Biochemist: What are the two sequences?

Structural biologist: The target is a TolB family protein from Actinomycetes, possibly a single domain of it: MFMSGMDTHVYRGALTGGPVERVTPEDGRWHFLHGVSPDGTRLAYVEIATMEQPVGRLVVLSSDGTTRTVDTGPDHLDGPEWSPDGAWIYFNTEGFTTAPGHAQLARVPDGGGPVERLAATGTVDWFPHLSPDGAYATSISFPAGTLGHPADLDVEVRLVATSDWTTPLRRYPLHGGQGTLNVNSWAPDSSRFAYVAYPIG

The starting binder is a nanobody, numbered sequentially rather than by an antibody scheme: QVQLVESGGGLVQPGGSLRLSCAASGSSVSRYTMGWYRQAPGEQRESVASMKTNGKLWYADSVKGRFTISRDNAKNTVALQMNSLKPEDTAVYYCHAVFKFGDDVSEYWGQGTQVTVSS

In silico complex, binder last:
């Protein structure tokens, strides 16, 4: 993802090197890549149209260059990621409560539909990541009142079964934050995941 | 980037009202989640009220029904109307702005204005 000061774009390149190709439209907007569909034919990104109203929307880009907006409501969202079967897009959103920065984990059907809140929590919850087999998920929780996903604070990585997002199987308290769980780190066999902790003195 | 200056603080009797104003310069208030915080002596700074860029409002339980946050885009100001003031509302009140853009979160603070509610 590259910023020009006037817009940002998603690019792709061959693993063997060579030139990169811009895949997002040249429309003067900011595009922030987060997900690739399970079959590899679609991209999910957050698009911001103007700096006057800098709340993004979820956009799905198909291989033929067409785009579709997925309605997630008018509030901040981040981290859109498909389920392994392609049926759902998971993300975090501030749309369920009015408290500033109160991100909660959510999903929406791939083809659109009602947004589902996965668990109602008092913490600020970011970045749902599903295991490849679809049985488990991880996320990171920040203290109540946190704005964004800052660095250098006490956070908690949570492991759930996707059959019950409300009761974590494991909780991993750590000093961390930005970078700890921003991207999906599940092993391909769904047996393990990684996260980054910040060392303390 | 955005500079925030509060005004309208002062001394008022219990049950009285005050209107705080926050003048912004360098950027439009419409781009920010605007809010008010307060800090009493010996206490942690606490959020009082906020308005998201989409107009959604939030109030702390201790002030709900008594305080109203509002925004005037033409004057580039945010206000806090404080009614039915109580001694426990005594604090320095700060204007606060949050700008989110992609992964970036920036916070901006005013210098504060003293509100004293005393019988």

Every structure and outcome here is predicted, not measured.

Biochemist: Where does the nanobody sit?

Structural biologist: Mostly on loops. Its CDR1 meets target M51 and E52, while CDR2 reaches target D75, E94 and T98 to P100. CDR3 covers a hydrophobic patch around target I48, M51 and P54, and extends to target L147 and H149. Each step is compared with the best design so far, the reference.

Biochemist: What do D103N and V105N do in CDR3?

Structural biologist: The variant ranks far worse and has no reliable pose. Binder D103 had hydrogen bonded to target H149, and binder V105 lay against target L147. Putting a polar amide beside that leucine may be costly, but the two effects cannot be separated.

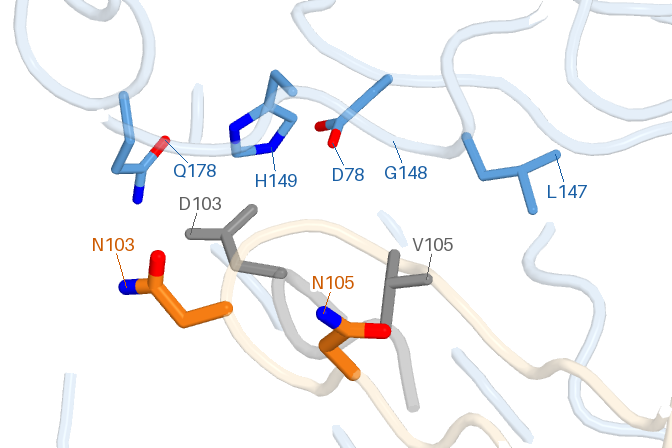
D103N and V105N, overlaid on the earlier pose near target L147 and H149, with old side chains gray, new ones orange and target residues blue. Dashes in these pictures mark polar contacts in a single prediction; the description keeps to bonds found in a majority of the models.

Biochemist: And W58F in CDR2, with D103E?

Structural biologist: Computed binding is essentially unchanged, so the start remains the reference. Phenylalanine covers target T98, A99 and P100 as tryptophan did, suggesting a smaller ring suffices. Binder E103 trades the hydrogen bond with target H149 for one with Q178, and stays near the like charge of target D78.

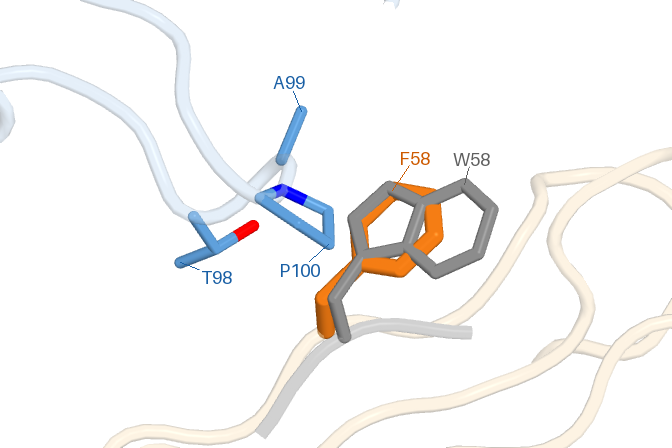
W58F beside target T98, A99 and P100.

Biochemist: What about R31N in CDR1 and F101Y in CDR3?

Structural biologist: The predicted effect is strongly negative, with no dependable placement of the binder. Its R31 had hydrogen bonded to the backbone of target M51, and its F101 rested on target W30, I48, M51 and P54. Asparagine may lack the reach, or tyrosine's hydroxyl may suit that greasy patch poorly.

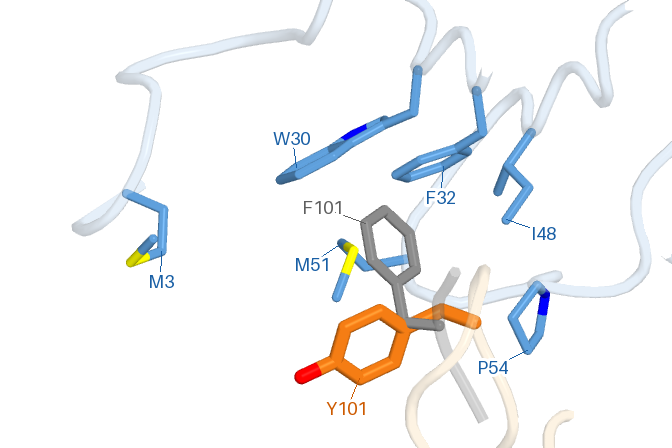
F101Y among target W30, I48, M51 and P54.

Biochemist: Next, N54I in CDR2 with F101L?

Structural biologist: This ranks far worse, and its pose is uncertain. Binder N54 had hydrogen bonded to target D75 and the P74 backbone, which an isoleucine side chain cannot do. Leucine keeps binder position 101 hydrophobic, though smaller, and this pair cannot judge it alone.

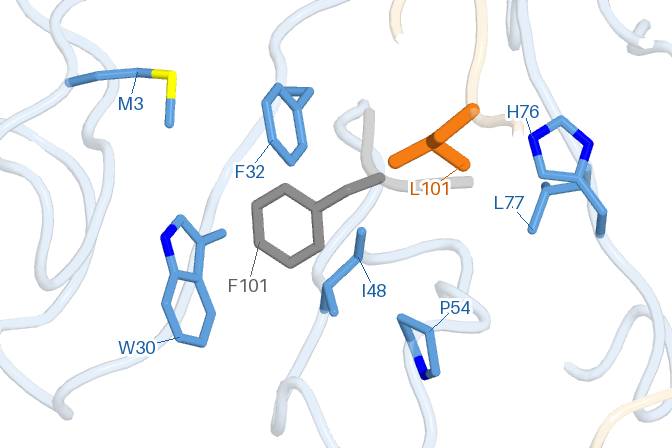
F101L, overlaid on the earlier pose, near target W30, I48 and P54.

Biochemist: How do W58H and the CDR3 substitution F99W fare?

Structural biologist: They rank better and become the reference. Binder H58 still lies along target T98 to P100, but adds hydrogen bonds to T98 and the A99 backbone. Binder W99 keeps the old contact with target P54 and now hydrogen bonds to the target M51 backbone. Both rings offer polar nitrogen that phenylalanine lacks, and either or both may help.

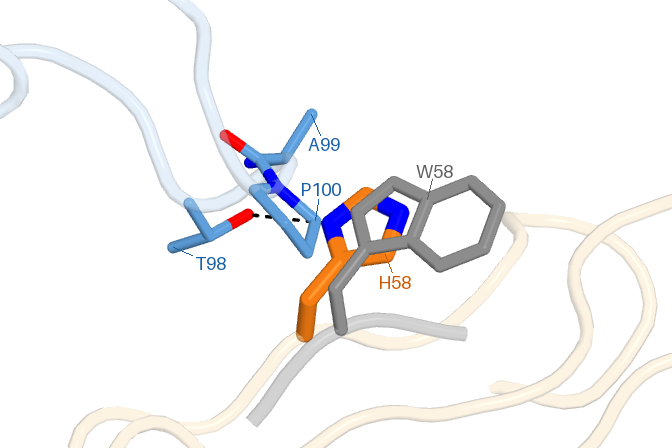
W58H alongside target T98, A99 and P100.

Biochemist: Then N54K with D103Y?

Structural biologist: Predicted binding falls sharply. Binder K54 merely touches target V55, giving up asparagine's hydrogen bonds to target P74 and D75. Binder Y103 keeps contact with target H149 and Q178 but loses P150. Both replacements of binder N54 accompany large losses, hinting that its short amide matters.

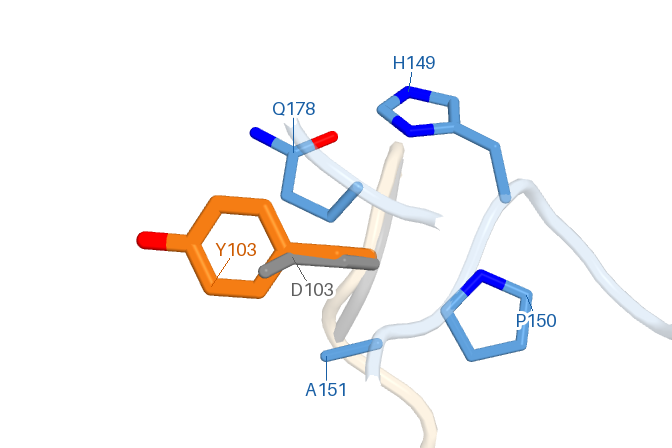
D103Y near target H149, P150 and Q178.

Biochemist: What happens with R31P and, in CDR2, L57I?

Structural biologist: The pair is far inferior by the score. Binder P31 still touches target E52 but cannot form the salt bridge arginine makes in the reference. The pose shifts, and binder S30 and T53 lose target Q53. Binder position 57 only grazes target T98 with either residue, so proline is the likelier cause.

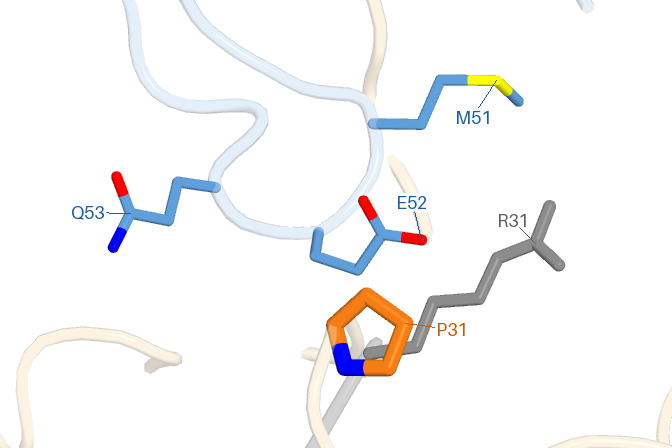
R31P next to target M51, E52 and Q53.

Biochemist: And K100Y with F101L, both in CDR3?

Structural biologist: This variant is predicted to bind more tightly and takes over as the reference. Binder K100 had a salt bridge to target E94. Tyrosine hydrogen bonds to that glutamate and the target G101 backbone, while fitting against both and L147. Binder L101 loses target F32 but retains I48, M51 and P54. Leucine is evidently tolerated here, which points toward N54I in the earlier loss, although the background differs.

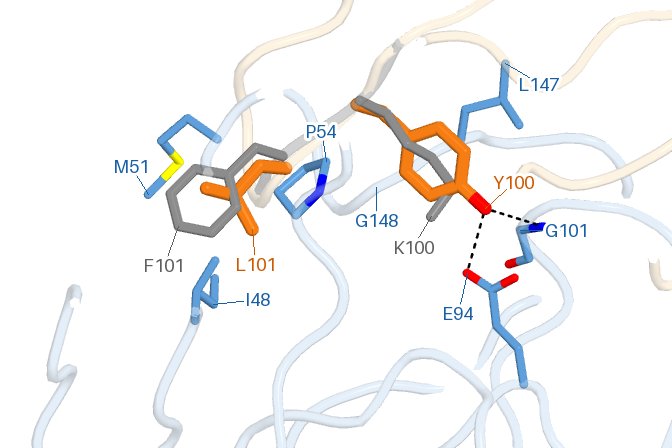
K100Y and F101L with target I48, M51, P54, E94, G101 and L147.

Biochemist: What of K52P in CDR2, with D103Y?

Structural biologist: Computed binding goes down steeply. Binder K52 had formed salt bridges with target D75 and E94, whereas proline makes no lasting contact. Binder Y103 touches target H149 and Q178 as aspartate did, so leaving those acids without the lysine is the more plausible explanation.

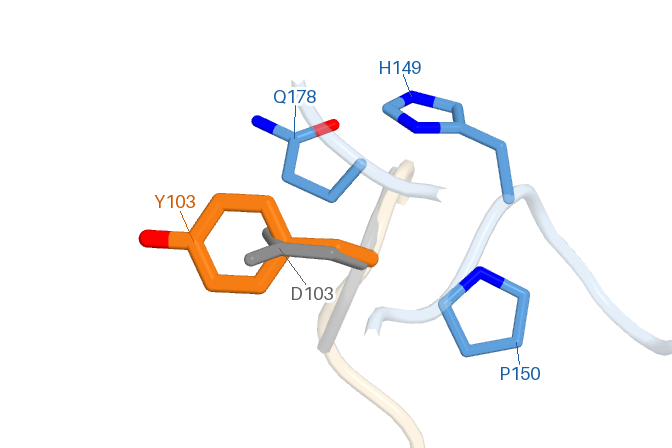
D103Y beside target H149, P150 and Q178.

Biochemist: And D103Y with T53D in CDR2?

Structural biologist: It ranks worse. Binder position 53 still meets target Q53, and binder 103 keeps its partners. Binder K56 loses a hydrogen bond to the target T97 backbone, but the contacts offer no clear explanation. D103Y appears in each of these last two losses without being isolated.

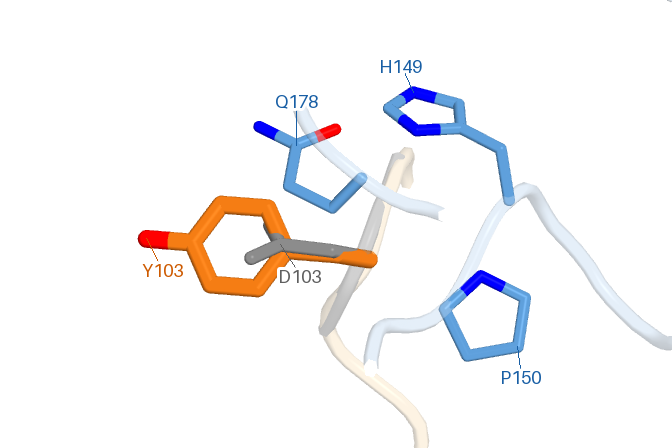
D103Y with target H149, P150 and Q178.

Biochemist: How about Y100R with L101F?

Structural biologist: The predicted effect is negative. Binder R100 makes a salt bridge to target E94 and a hydrogen bond to H76, but abandons target G101 and L147. Binder F101 touches more of the hydrophobic patch, yet binder W99 loses its hydrogen bond to target M51. Extra charge and bulk apparently do not replace the tyrosine and leucine fit.

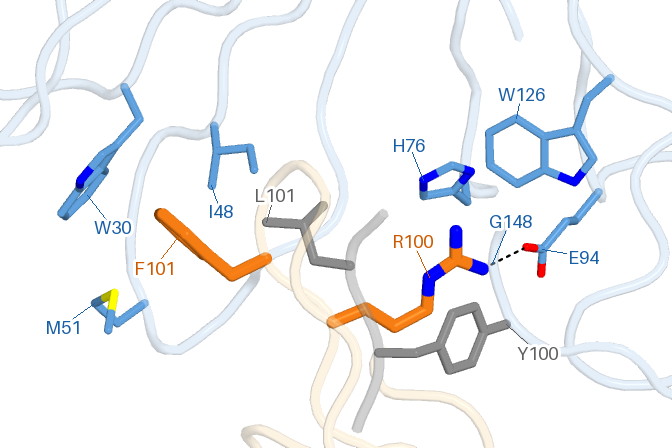
Y100R and L101F among target W30, I48, M51, H76 and E94.

Biochemist: What follows from W99R and G102I in CDR3?

Structural biologist: The design is predicted to bind much more weakly. Binder R99 only brushes target E52, losing tryptophan's hold on target M51 and P54. Binder I102 contacts target F32, and glycine's backbone hydrogen bond with target H149 disappears. A branched side chain may disturb the loop, though the missing ring could matter as much.

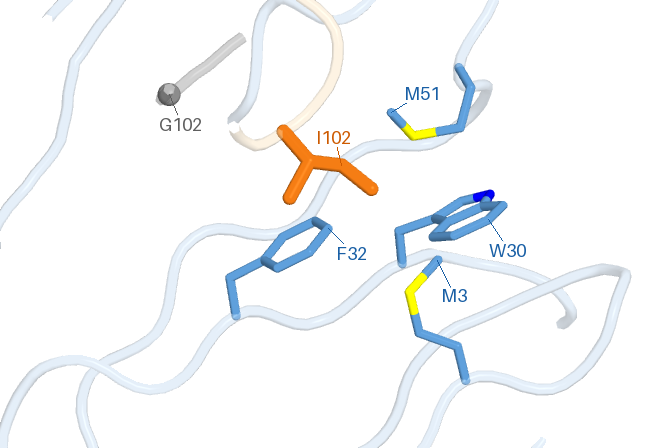
G102I near target W30, F32 and M51, with the old binder overlaid on the new pose.

Biochemist: And Y100T with D103L?

Structural biologist: That ranks far worse. Binder T100 keeps only target L147, presumably being too short to reach target E94 and G101 as well. Binder L103 exchanges target H149 for M1, and several CDR2 contacts vanish.

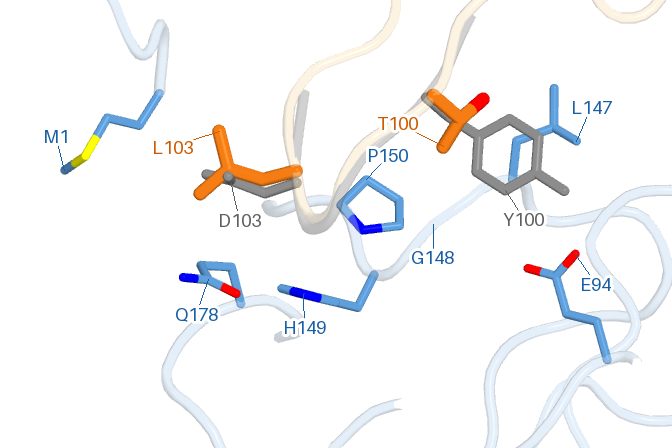
Y100T and D103L near target M1, E94, L147, H149 and Q178.

Biochemist: What about Y100G with G102M?

Structural biologist: Computed binding drops a long way. Binder G100 loses tyrosine's contacts and scarcely reaches target P54. Binder M102 preserves the backbone hydrogen bond with target H149 and leans on target F32, so removing the tyrosine seems the larger problem.

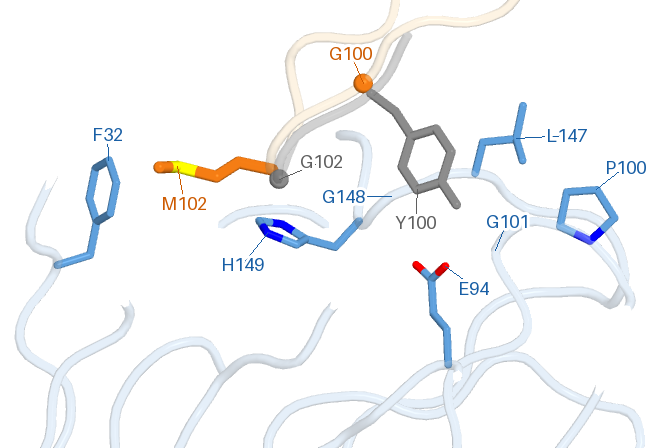
Y100G and G102M near target F32, E94, G101, L147 and H149.

Biochemist: And K52R with the CDR3 substitution V98A?

Structural biologist: This pair is superior by the score and becomes the reference. Binder R52 keeps the salt bridges to target D75 and E94 and adds hydrogen bonds to the backbone of target E94, T97, T98 and A99. Binder A98 largely gives up valine's contact with target L147. Arginine's broad guanidinium group, rich in donors, probably supplies the gain, though it is not isolated.

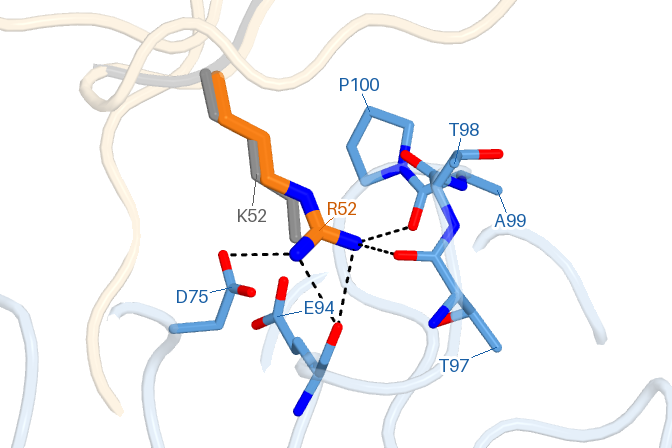
K52R amid target D75, E94, T97, T98 and A99.

Biochemist: Which design comes out best overall?

Structural biologist: That last one, carrying K52R, W58H, V98A, F99W, K100Y and F101L. It ranks far better than the start, and its predicted interface is confident: QVQLVESGGGLVQPGGSLRLSCAASGSSVSRYTMGWYRQAPGEQRESVASMRTNGKLHYADSVKGRFTISRDNAKNTVALQMNSLKPEDTAVYYCHAAWYLGDDVSEYWGQGTQVTVSS

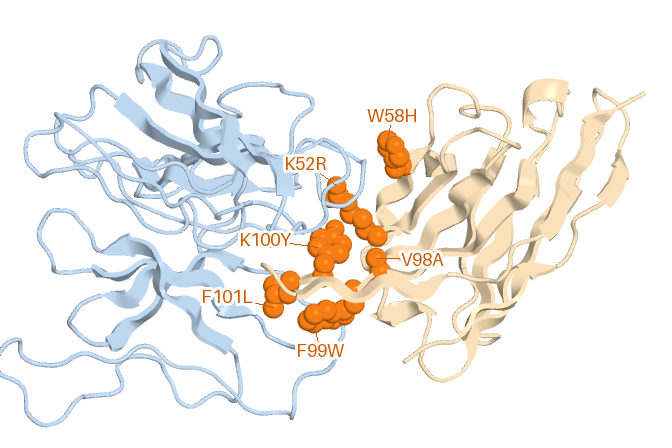
The final complex, with the target pale blue, the binder pale orange and the substituted side chains as orange spheres.

Biochemist: So what does this target want from a binder?

Structural biologist: The predictions favor side chains that combine close fit with hydrogen bonding, often to the target's loop backbone. In CDR2, that means R52 bridging target D75 and E94, N54 and K56 also engaging target D75, and H58 along target T98 to P100. In CDR3, they favor W99 by target M51 and P54, Y100 between target E94, G101 and L147, and a hydrophobic residue such as L101 on the I48 patch. Binder R31 pairs with target E52, while binder G102 and D103 meet target H149.

Since substitutions come in pairs, the cautions are inferences: avoid proline at binder 31 or 52, replacing binder N54, losing the aromatic rings at binder 99 and 100, and bulky hydrophobic residues at binder 102 or 103.